User: The target is nascent polypeptide-associated complex protein: MFGGGGMNPRKMQQMMEQMGIDVDELDATEVVISLDDGTEVVFSDPDVTKMDARGQETYQVLGDPVERDAADAIEAAPADDSDDTDDDDAIPQGDVDIVVQRASVPEDEAREALEAADGDLAAAIDHVDE
The starting binder is a nanobody: EVQLVESGGGLVQPGGSLRLSCAASGFTISSNFMSWVRQAPGKGLEWVSYIIPYTDITNYADSVKGRFTISRDNSKNTLYLQMNSLRAEDTASYYCARMDVFRYSYDVWGQGTLVTVSS

In silico complex, binder last:
């Protein structure tokens, strides 16, 4: 161990710059690692740092990851027929979001299509799909 | 316990060669960013060379490029510095160190080995 005369962090950073080592912090909102068994390791709001030395890029990801099945993340939103859960007059926001996502239309158009189709999700998507 | 132990320093004439060794214990050299750093008498630390983990990609300070070669032997968990065409200005204590590049630090150091280049 280098005895009690440790290097000044600023001088260390200058030395690494002379070495051609670049370190950048990334403002990441999410990191997803997709595994070959169909699961995902998901970091929400991680601390992500990129290092580049001689063209070799290395990323450090720090956080508390969770595992999920990729199929669960995909199927939860779009494939379910809405069973009525009985907002009387109101069209469920979930159905509106599905039409927006599937038909690539603004929320206002998606809501109008659902109202015209009496809340029928498949009919609403067909209505706006052109 | 994490350790680095340097050896191979000594007195050598200008134009001569030395090979420094750095034996690591408590961690695997091949998975770590490893570096040689030197300190000439009365001067600050100067980086010499590094080798990138999991690769054979290396880099050298301009003052030693073409004369020094960093390498590692993963089966012996040992880092080397082959120093050829030595000059008086290469006189220094040479340290093997593990870098934590993400914290801008050397987090493991050896005790150093002295190289003296003199007539």
């Amino acid at each position: 161990m280098f005895g009690g005369g440790g290097m000044n962090p600023r001088k260390m950073q200058q030395m690494m710059e002379q070495m051609g080592i670049d370190v950048d912090e990334l403002d990441a909102t999410e990191v997803v690692i997709s595994l070959d068994d169909g699961t995902e390791v998901v970091f929400s709001d991680p601390d992500v740092t990129k290092m580049d030395a001689r063209g070799q890029e290395t990323y450090q990801v720090l956080g508390d990851p969770v595992e999920r099945d990729a199929a669960d993340a995909i199927e939860a939103a779009p494939a379910d027929d809405s069973d009525d859960t009985d907002d009387d007059d109101a069209i469920p926001q979930g159905d509106v979001d599905i039409v927006v996502q599937r038909a690539s239309v603004p929320e206002d158009e998606a809501r109008e299509a659902l109202e015209a189709a009496d809340g029928d999700l498949a009919a609403a998507i067909d209505h706006v799909d052109e | 316990e994490v350790q680095l132990v340097e050896s191979g320093g000594g007195l050598v004439q200008p134009g001569g060669s030395l090979r420094l060794s750095c034996a690591a214990s408590g961690f695997t050299i091949s998975s770590n960013f490893m570096s040689w750093v030197r300190q000439a008498p009365g001067k600050g630390l100067e980086w010499v060379s590094y080798i990138i983990p999991y690769t054979d990609i290396t880099n050298y300070a301009d003052s030693v490029k073409g004369r020094f070669t960093i390498s590692r032997d993963n089966s012996k968990n040992t880092l080397y510095l082959q120093m050829n065409s030595l000059r008086a200005e290469d006189t220094a204590s040479y340290y093997c160190a593990r870098m934590d590049v993400f914290r801008y630090s050397y987090d493991v150091w050896g005790q150093g080995t002295l190289v003296t280049v003199s007539s």
Where do they meet?

Model: The site spans the target's N-terminal loop, a methionine-rich helical stretch from Pro9 to Met19, nearby Ile21 and Val23, and the strands and loop from Thr49 to Gln60. Numbering is sequential along each chain, with no antibody scheme. All structures here, and all verdicts on whether a swap helps or hurts binding, are computed rather than measured.

User: The first round swaps the binder's Tyr106 to Val. This CDR3 tyrosine rests on the target's Met12 and Met15. Does that improve, impair or maintain binding?

Model: It is predicted to improve it, so Val106 enters the current lead. Valine keeps Met12 and lets go of Met15, while contact with the target's Ala53 passes from the binder's Phe33 to its Tyr50. A compact hydrophobic group may fit more easily against the helix.

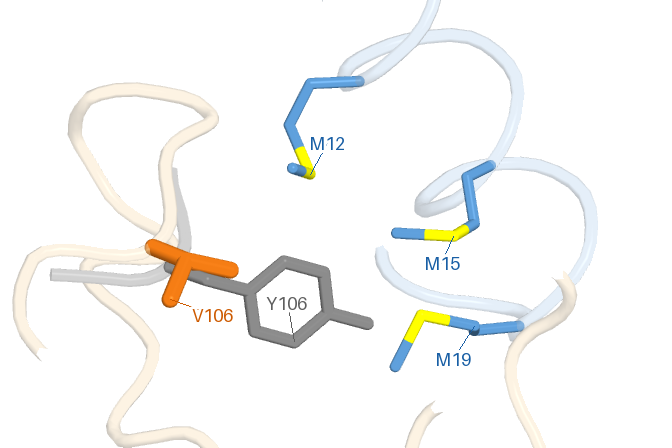
Tyr106 to Val near the target's Met12, Met15 and Met19, with the old side chain gray, the new one orange and target residues blue. These views use one predicted model apiece and draw its polar contacts as dashes; only those that persist from model to model count as bonds in the text.

User: Phe33, in the binder's CDR1, lies against the target's Ile21 and Met51. Is the interaction likely to be reinforced by Phe33 to Thr?

Model: No, likely undermined, and the lead stands. The variant has no reliable placement on the target, so its contacts can't be read. Threonine is probably too short and polar to bridge those greasy side chains.

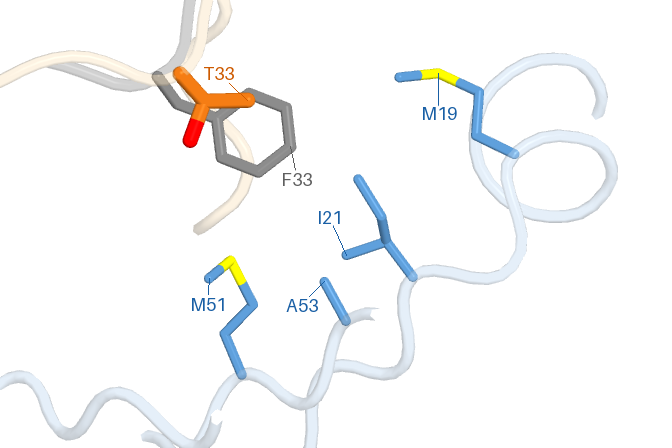
Phe33 to Thr, with the target's Met19, Ile21, Met51 and Ala53.

User: The binder's Tyr104, in CDR3, touches the target's Gln13, Met16 and Val23. Quick check on Tyr104 to Glu: gain, loss or wash?

Model: A predicted wash, so tyrosine stays. Glutamate keeps Met16 and Val23 but loses Gln13, and other contacts shuffle, with the binder's Val37 reaching the target's Met15. Its carbon stem may supply enough packing while the charge faces water.

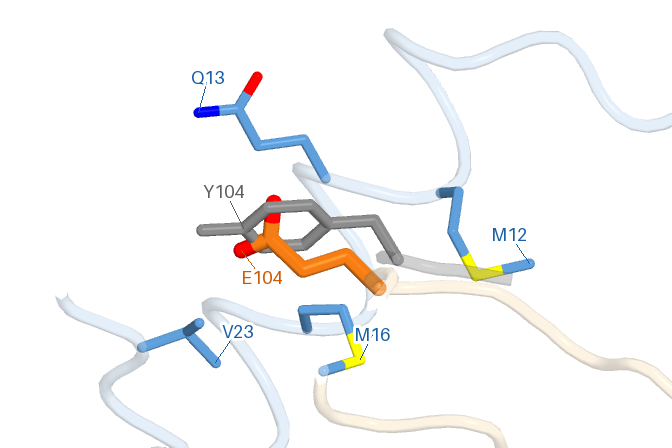
Tyr104 to Glu beside the target's Met12, Gln13, Met16 and Val23.

User: The binder's Asn59, in CDR2, hydrogen-bonds to the target's Met19 backbone and leans on Arg54. I'm worried Asn59 to Arg might wreck binding. Should I be?

Model: Yes, binding is predicted to worsen, and the swap is dropped. The arginine bonds to the backbone of the target's Arg54 instead, and the binder shifts, costing its Ile57 and Thr58 their hold on that residue. A long, positive side chain may crowd and repel the target's arginine.

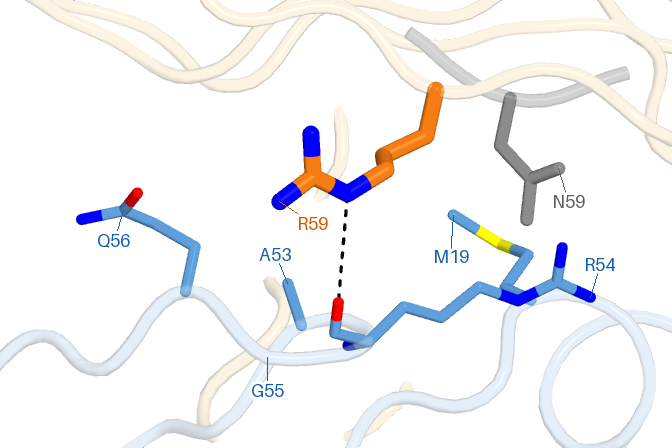
Asn59 to Arg, with the target's Met19 and Ala53 through Gln56.

User: Nearby, the binder's Ile57 sits against the target's Arg54 and Gln56. Is the Ile57 to Gln variant stronger or weaker than the current lead?

Model: Weaker, by prediction, so isoleucine remains. Glutamine only grazes Arg54, and the binder's Ile52 loses the target's Gln56. New hydrogen bonds from the binder's Thr55 and Tyr104 don't compensate. This suggests that nonpolar packing along the arginine's stem matters.

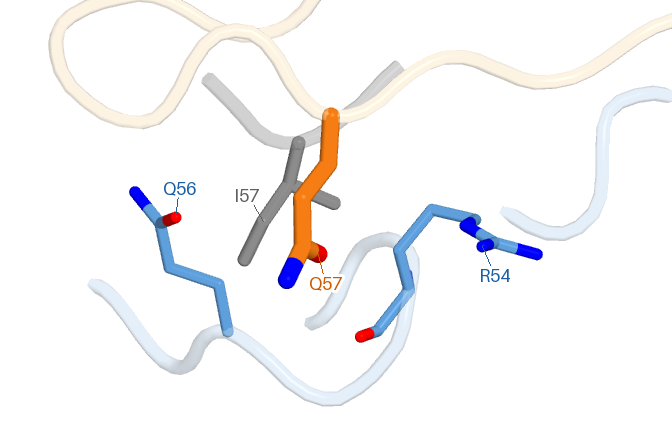
Ile57 to Gln next to the target's Arg54 and Gln56.

User: Phe102, in the binder's CDR3, lies across the target's Thr49, Met51, Thr58 and Gln60. How's binding affected by Phe102 to Asn?

Model: Negatively, in the model, and the lead is unchanged. No trustworthy arrangement of the complex emerges. A small amide presumably can't cover the strand surface the way a broad, flat ring does.

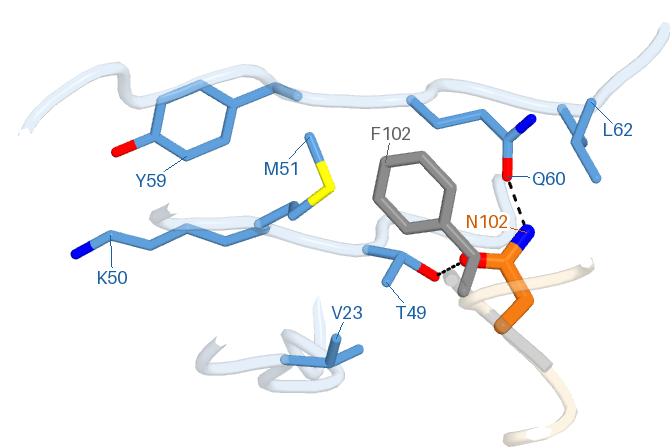
Phe102 to Asn among target residues including Thr49, Met51 and Gln60.

User: Back to the binder's Tyr104, on the target's Gln13, Met16 and Val23. Estimate whether Tyr104 to Lys improves, impairs or maintains binding.

Model: It likely maintains it, and isn't carried forward. Lysine keeps those partners and adds a hydrogen bond to Gln13, while the binder's Met99 and Val101 lose the target's Met16. Since either charge is tolerated, a long stem seems to matter more here than the tip.

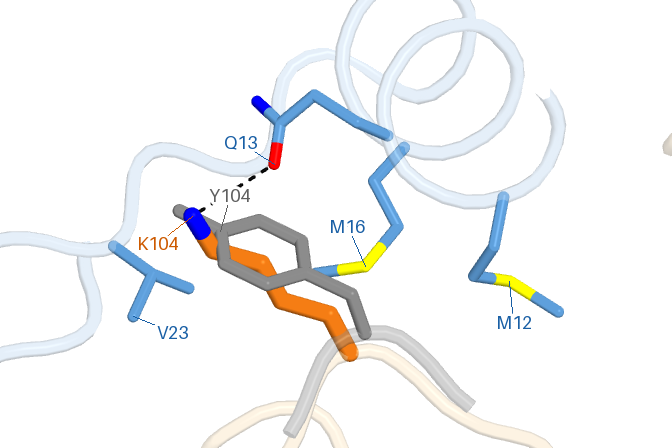
Tyr104 to Lys beside the target's Met12, Gln13, Met16 and Val23.

User: The binder's Val101, also in CDR3, contacts the target's Met16, Ile21 and Met51. Would Val101 to Pro reinforce the interaction?

Model: Yes, it is likely reinforced, and Pro101 joins Val106 in the current lead. Proline keeps only Met51, so contacts don't explain the gain. Its ring restricts the backbone and may steady the loop that presents the binder's Phe102.

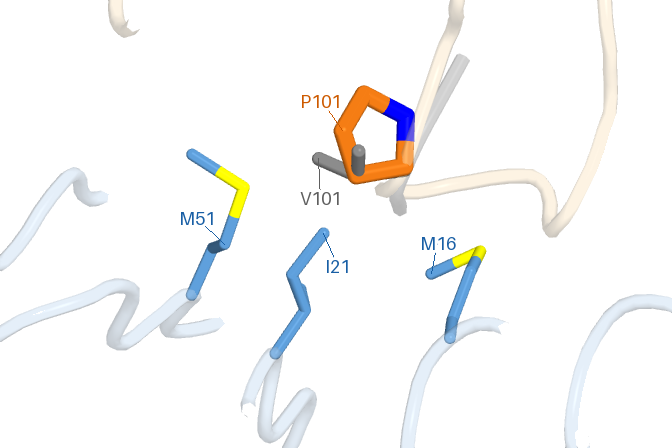
Val101 to Pro, with the target's Met16, Ile21 and Met51.

User: The binder's Ser35, at the end of CDR1, has no consistent contact with the target. Ser35 to Ile: gain, loss or wash?

Model: A predicted gain, and the lead now carries Ile35 too. Isoleucine just brushes the target's Met19. The binder's Tyr104 picks up the target's Met12, while its Met99 loses Met16. With so little direct contact, the benefit may come from filling space among the binder's own side chains.

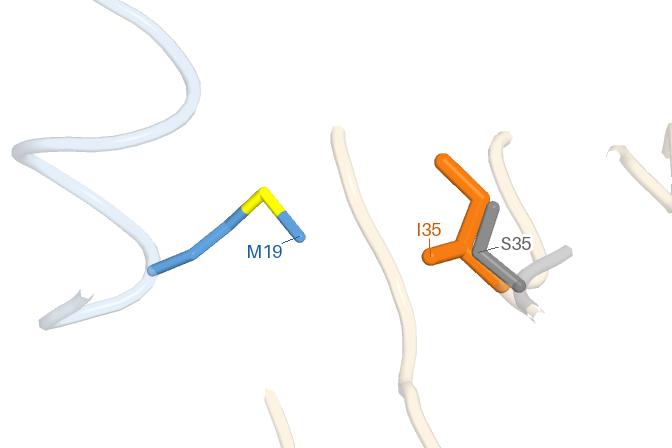
Ser35 to Ile near the target's Met19.

User: The binder's Tyr54, in CDR2, makes no lasting target contact either. Should I worry about Tyr54 to His?

Model: No, it seems to leave predicted binding alone, and the lead keeps tyrosine. Histidine also stays clear of the target, so this position probably lies outside the interface.

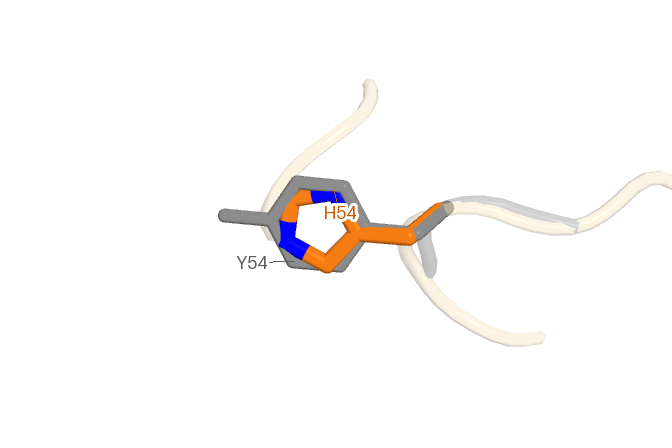
Tyr54 to His, with no target residue close enough to draw.

User: The binder's Phe102 still covers the target's Thr49, Met51, Thr58 and Gln60. Is Phe102 to Leu stronger or weaker than the current lead?

Model: It is expected to be weaker and is set aside. Leucine holds Thr49 and Gln60 but misses Met51 and Thr58. Being hydrophobic is apparently not enough without the ring's breadth.

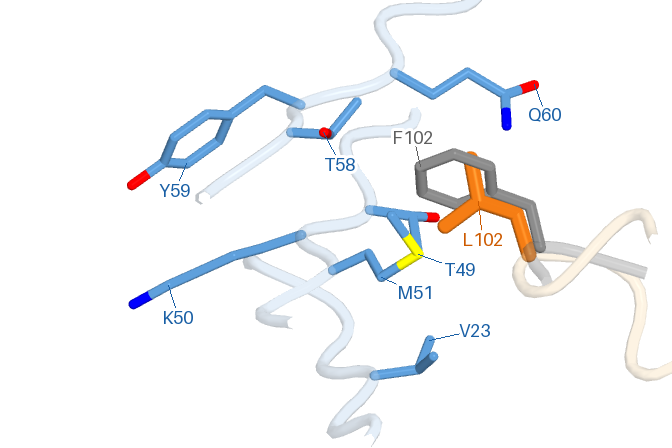
Phe102 to Leu, with target residues including Thr49, Met51, Thr58 and Gln60.

User: With the same ring on the same patch, how's binding affected by Phe102 to Lys?

Model: Very negatively, by prediction, so phenylalanine stays. Of the ring's target partners, lysine retains only Thr49. A thin, flexible chain covers little of the patch, and its charge is probably costly to bury there.

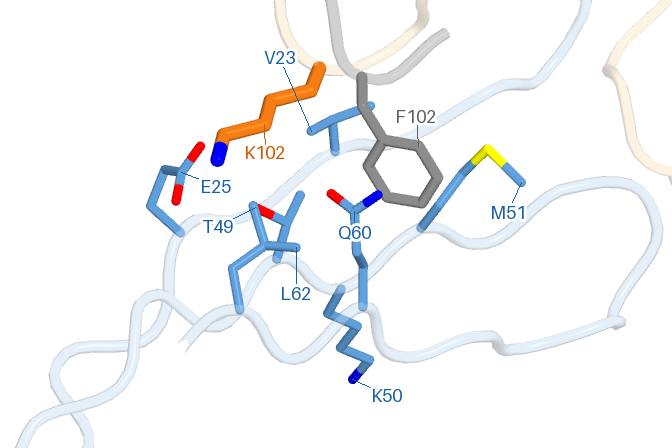
Phe102 to Lys, with target residues including Glu25, Thr49, Met51 and Gln60.

User: The binder's Ile52, in CDR2, nestles against the target's Ala53 and Gln56. Does Ile52 to Phe improve, impair or maintain binding?

Model: It likely impairs it, and isn't kept. Phenylalanine touches the same residues, but the binder's Tyr50 loses its hydrogen bond to the target's Met19 backbone. The larger ring may nudge its neighbors, though the contacts leave the cause unclear.

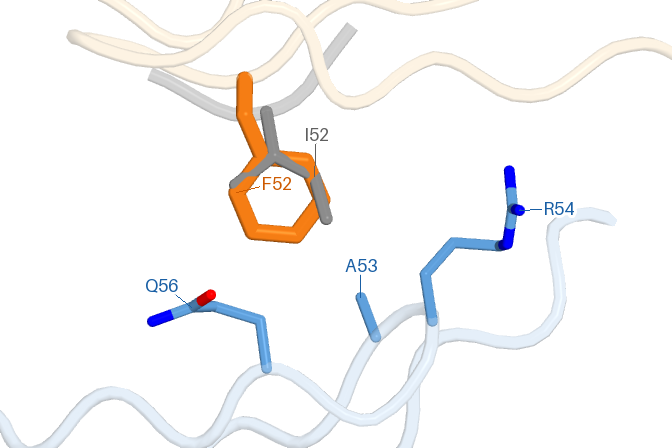
Ile52 to Phe beside the target's Ala53, Arg54 and Gln56.

User: Phe102 to Asn comes up again, now in the lead containing Pro101 and Ile35, where the ring spans the target's Thr49, Met51, Thr58 and Gln60. Is the interaction likely to be reinforced?

Model: No, likely badly undermined, and the lead holds. This time the complex can be read: asparagine reaches Thr49 and Gln60 but leaves Met51 and Thr58. Leucine loses the same partners at less cost, which suggests that polarity adds to the penalty of lost coverage.

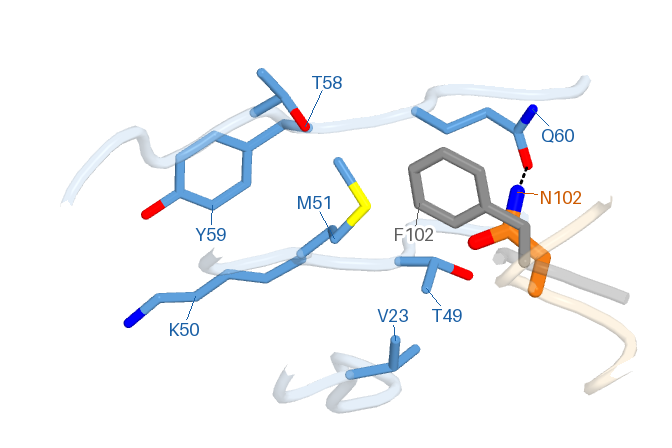
Phe102 to Asn, with target residues including Thr49, Met51, Thr58 and Gln60.

User: The binder's Asn59 still bonds to the target's Met19 backbone and touches Arg54. Quick check on Asn59 to Asp: gain, loss or wash?

Model: A wash in the model, so asparagine stays. Aspartate keeps Arg54, but both it and the binder's Tyr50 lack the hydrogen bond to Met19. Those bonds may be dispensable, or a negative charge near the arginine may offset their loss. Unlike arginine, aspartate also preserves the original size.

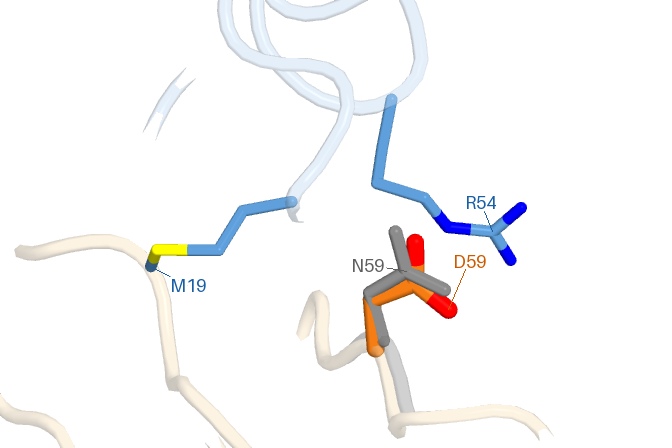
Asn59 to Asp, with the target's Met19 and Arg54.

User: The binder's Tyr50, in CDR2, bonds to the target's Met19 backbone and presses on Met19, Ile21, Ala53 and Arg54. Should I worry about Tyr50 to Gly?

Model: Yes, predicted binding drops, and tyrosine is retained. Glycine scarcely reaches Met19, and the binder's Ile52, Thr58 and Asn59 lose contacts with the target's Arg54 or Gln56. The binder's Phe33 and Ile35 gain contacts without making up the difference. The ring probably ties the helix and strand parts of the site together.

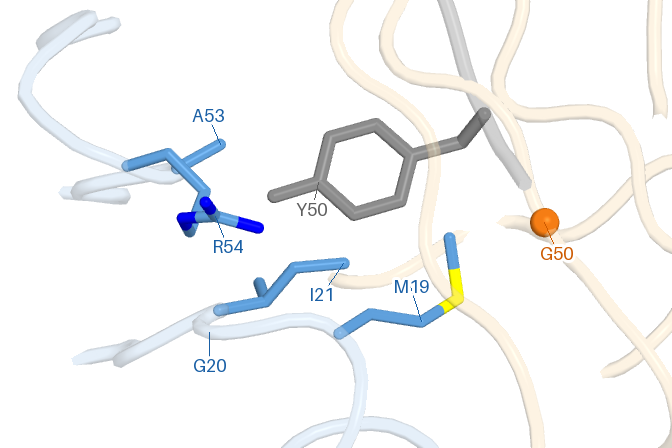
Tyr50 to Gly, with the target's Met19, Gly20, Ile21, Ala53 and Arg54.

User: In the current lead, the binder's Ile57 rests on the target's Arg54. Is the Ile57 to Gly variant stronger or weaker?

Model: Much weaker, by prediction, and it is discarded. Glycine makes no stable contact, and the binder's Ile52 loses the target's Ala53. As with glutamine, a new bond from the binder's Thr55 to the target's Gln56 doesn't rescue it. Glycine likely both removes packing and loosens CDR2.

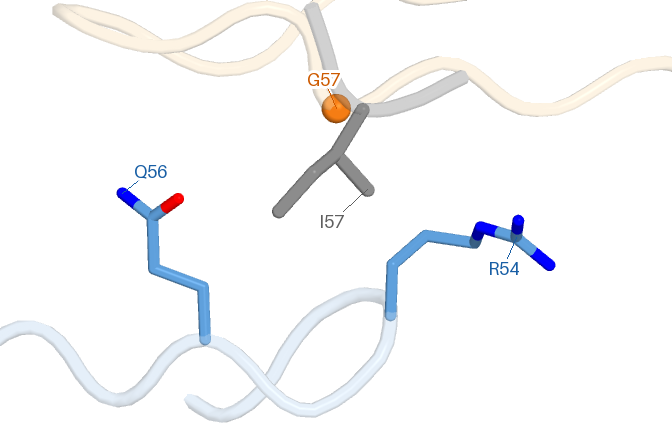
Ile57 to Gly near the target's Arg54 and Gln56.

User: Which design comes out best overall?

Model: The one combining Tyr106 to Val, Val101 to Pro and Ser35 to Ile: EVQLVESGGGLVQPGGSLRLSCAASGFTISSNFMIWVRQAPGKGLEWVSYIIPYTDITNYADSVKGRFTISRDNSKNTLYLQMNSLRAEDTASYYCARMDPFRYSVDVWGQGTLVTVSS
It is predicted to bind far better than the start, with moderate confidence in the modelled interface.

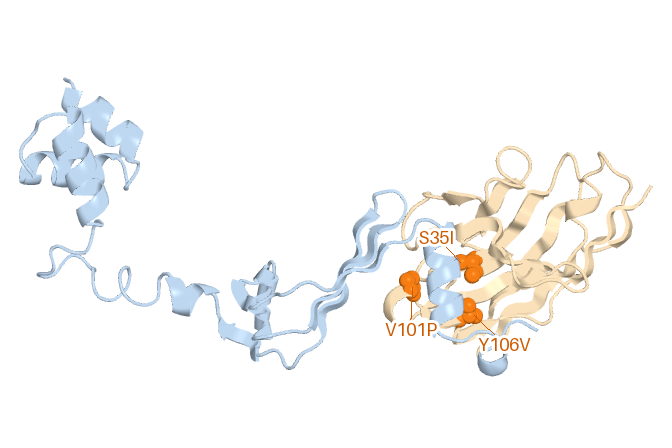
The whole final complex, with the target pale blue, the binder pale orange and the side chains that differ from the start as orange spheres.

User: So what does this target want from a binder?

Model: The predictions favor broad, mostly nonpolar coverage. They prefer the binder's Phe102 across the target's Thr49, Met51, Thr58 and Gln60, its Phe33 on the target's Ile21 and Met51, and its Tyr50 between the target's Met19 and Arg54. Around the target's Ala53 to Gln56, they favor branched hydrophobic side chains at binder positions 52 and 57 and a short polar one at 59.

They also reward the binder's compact Val106, rigid Pro101 and space-filling Ile35. Binder position 104 accepts long side chains of either charge, and 54 tolerates histidine. Binder framework residues Leu45, Trp47, Tyr95 and Trp109 cover the target's N-terminal loop and helix, though their importance is untested.

The swaps to avoid, by these predictions, are smaller or polar replacements for the rings at binder positions 33, 50 and 102, glycine or glutamine at 57, a bulky ring at 52 and arginine at 59.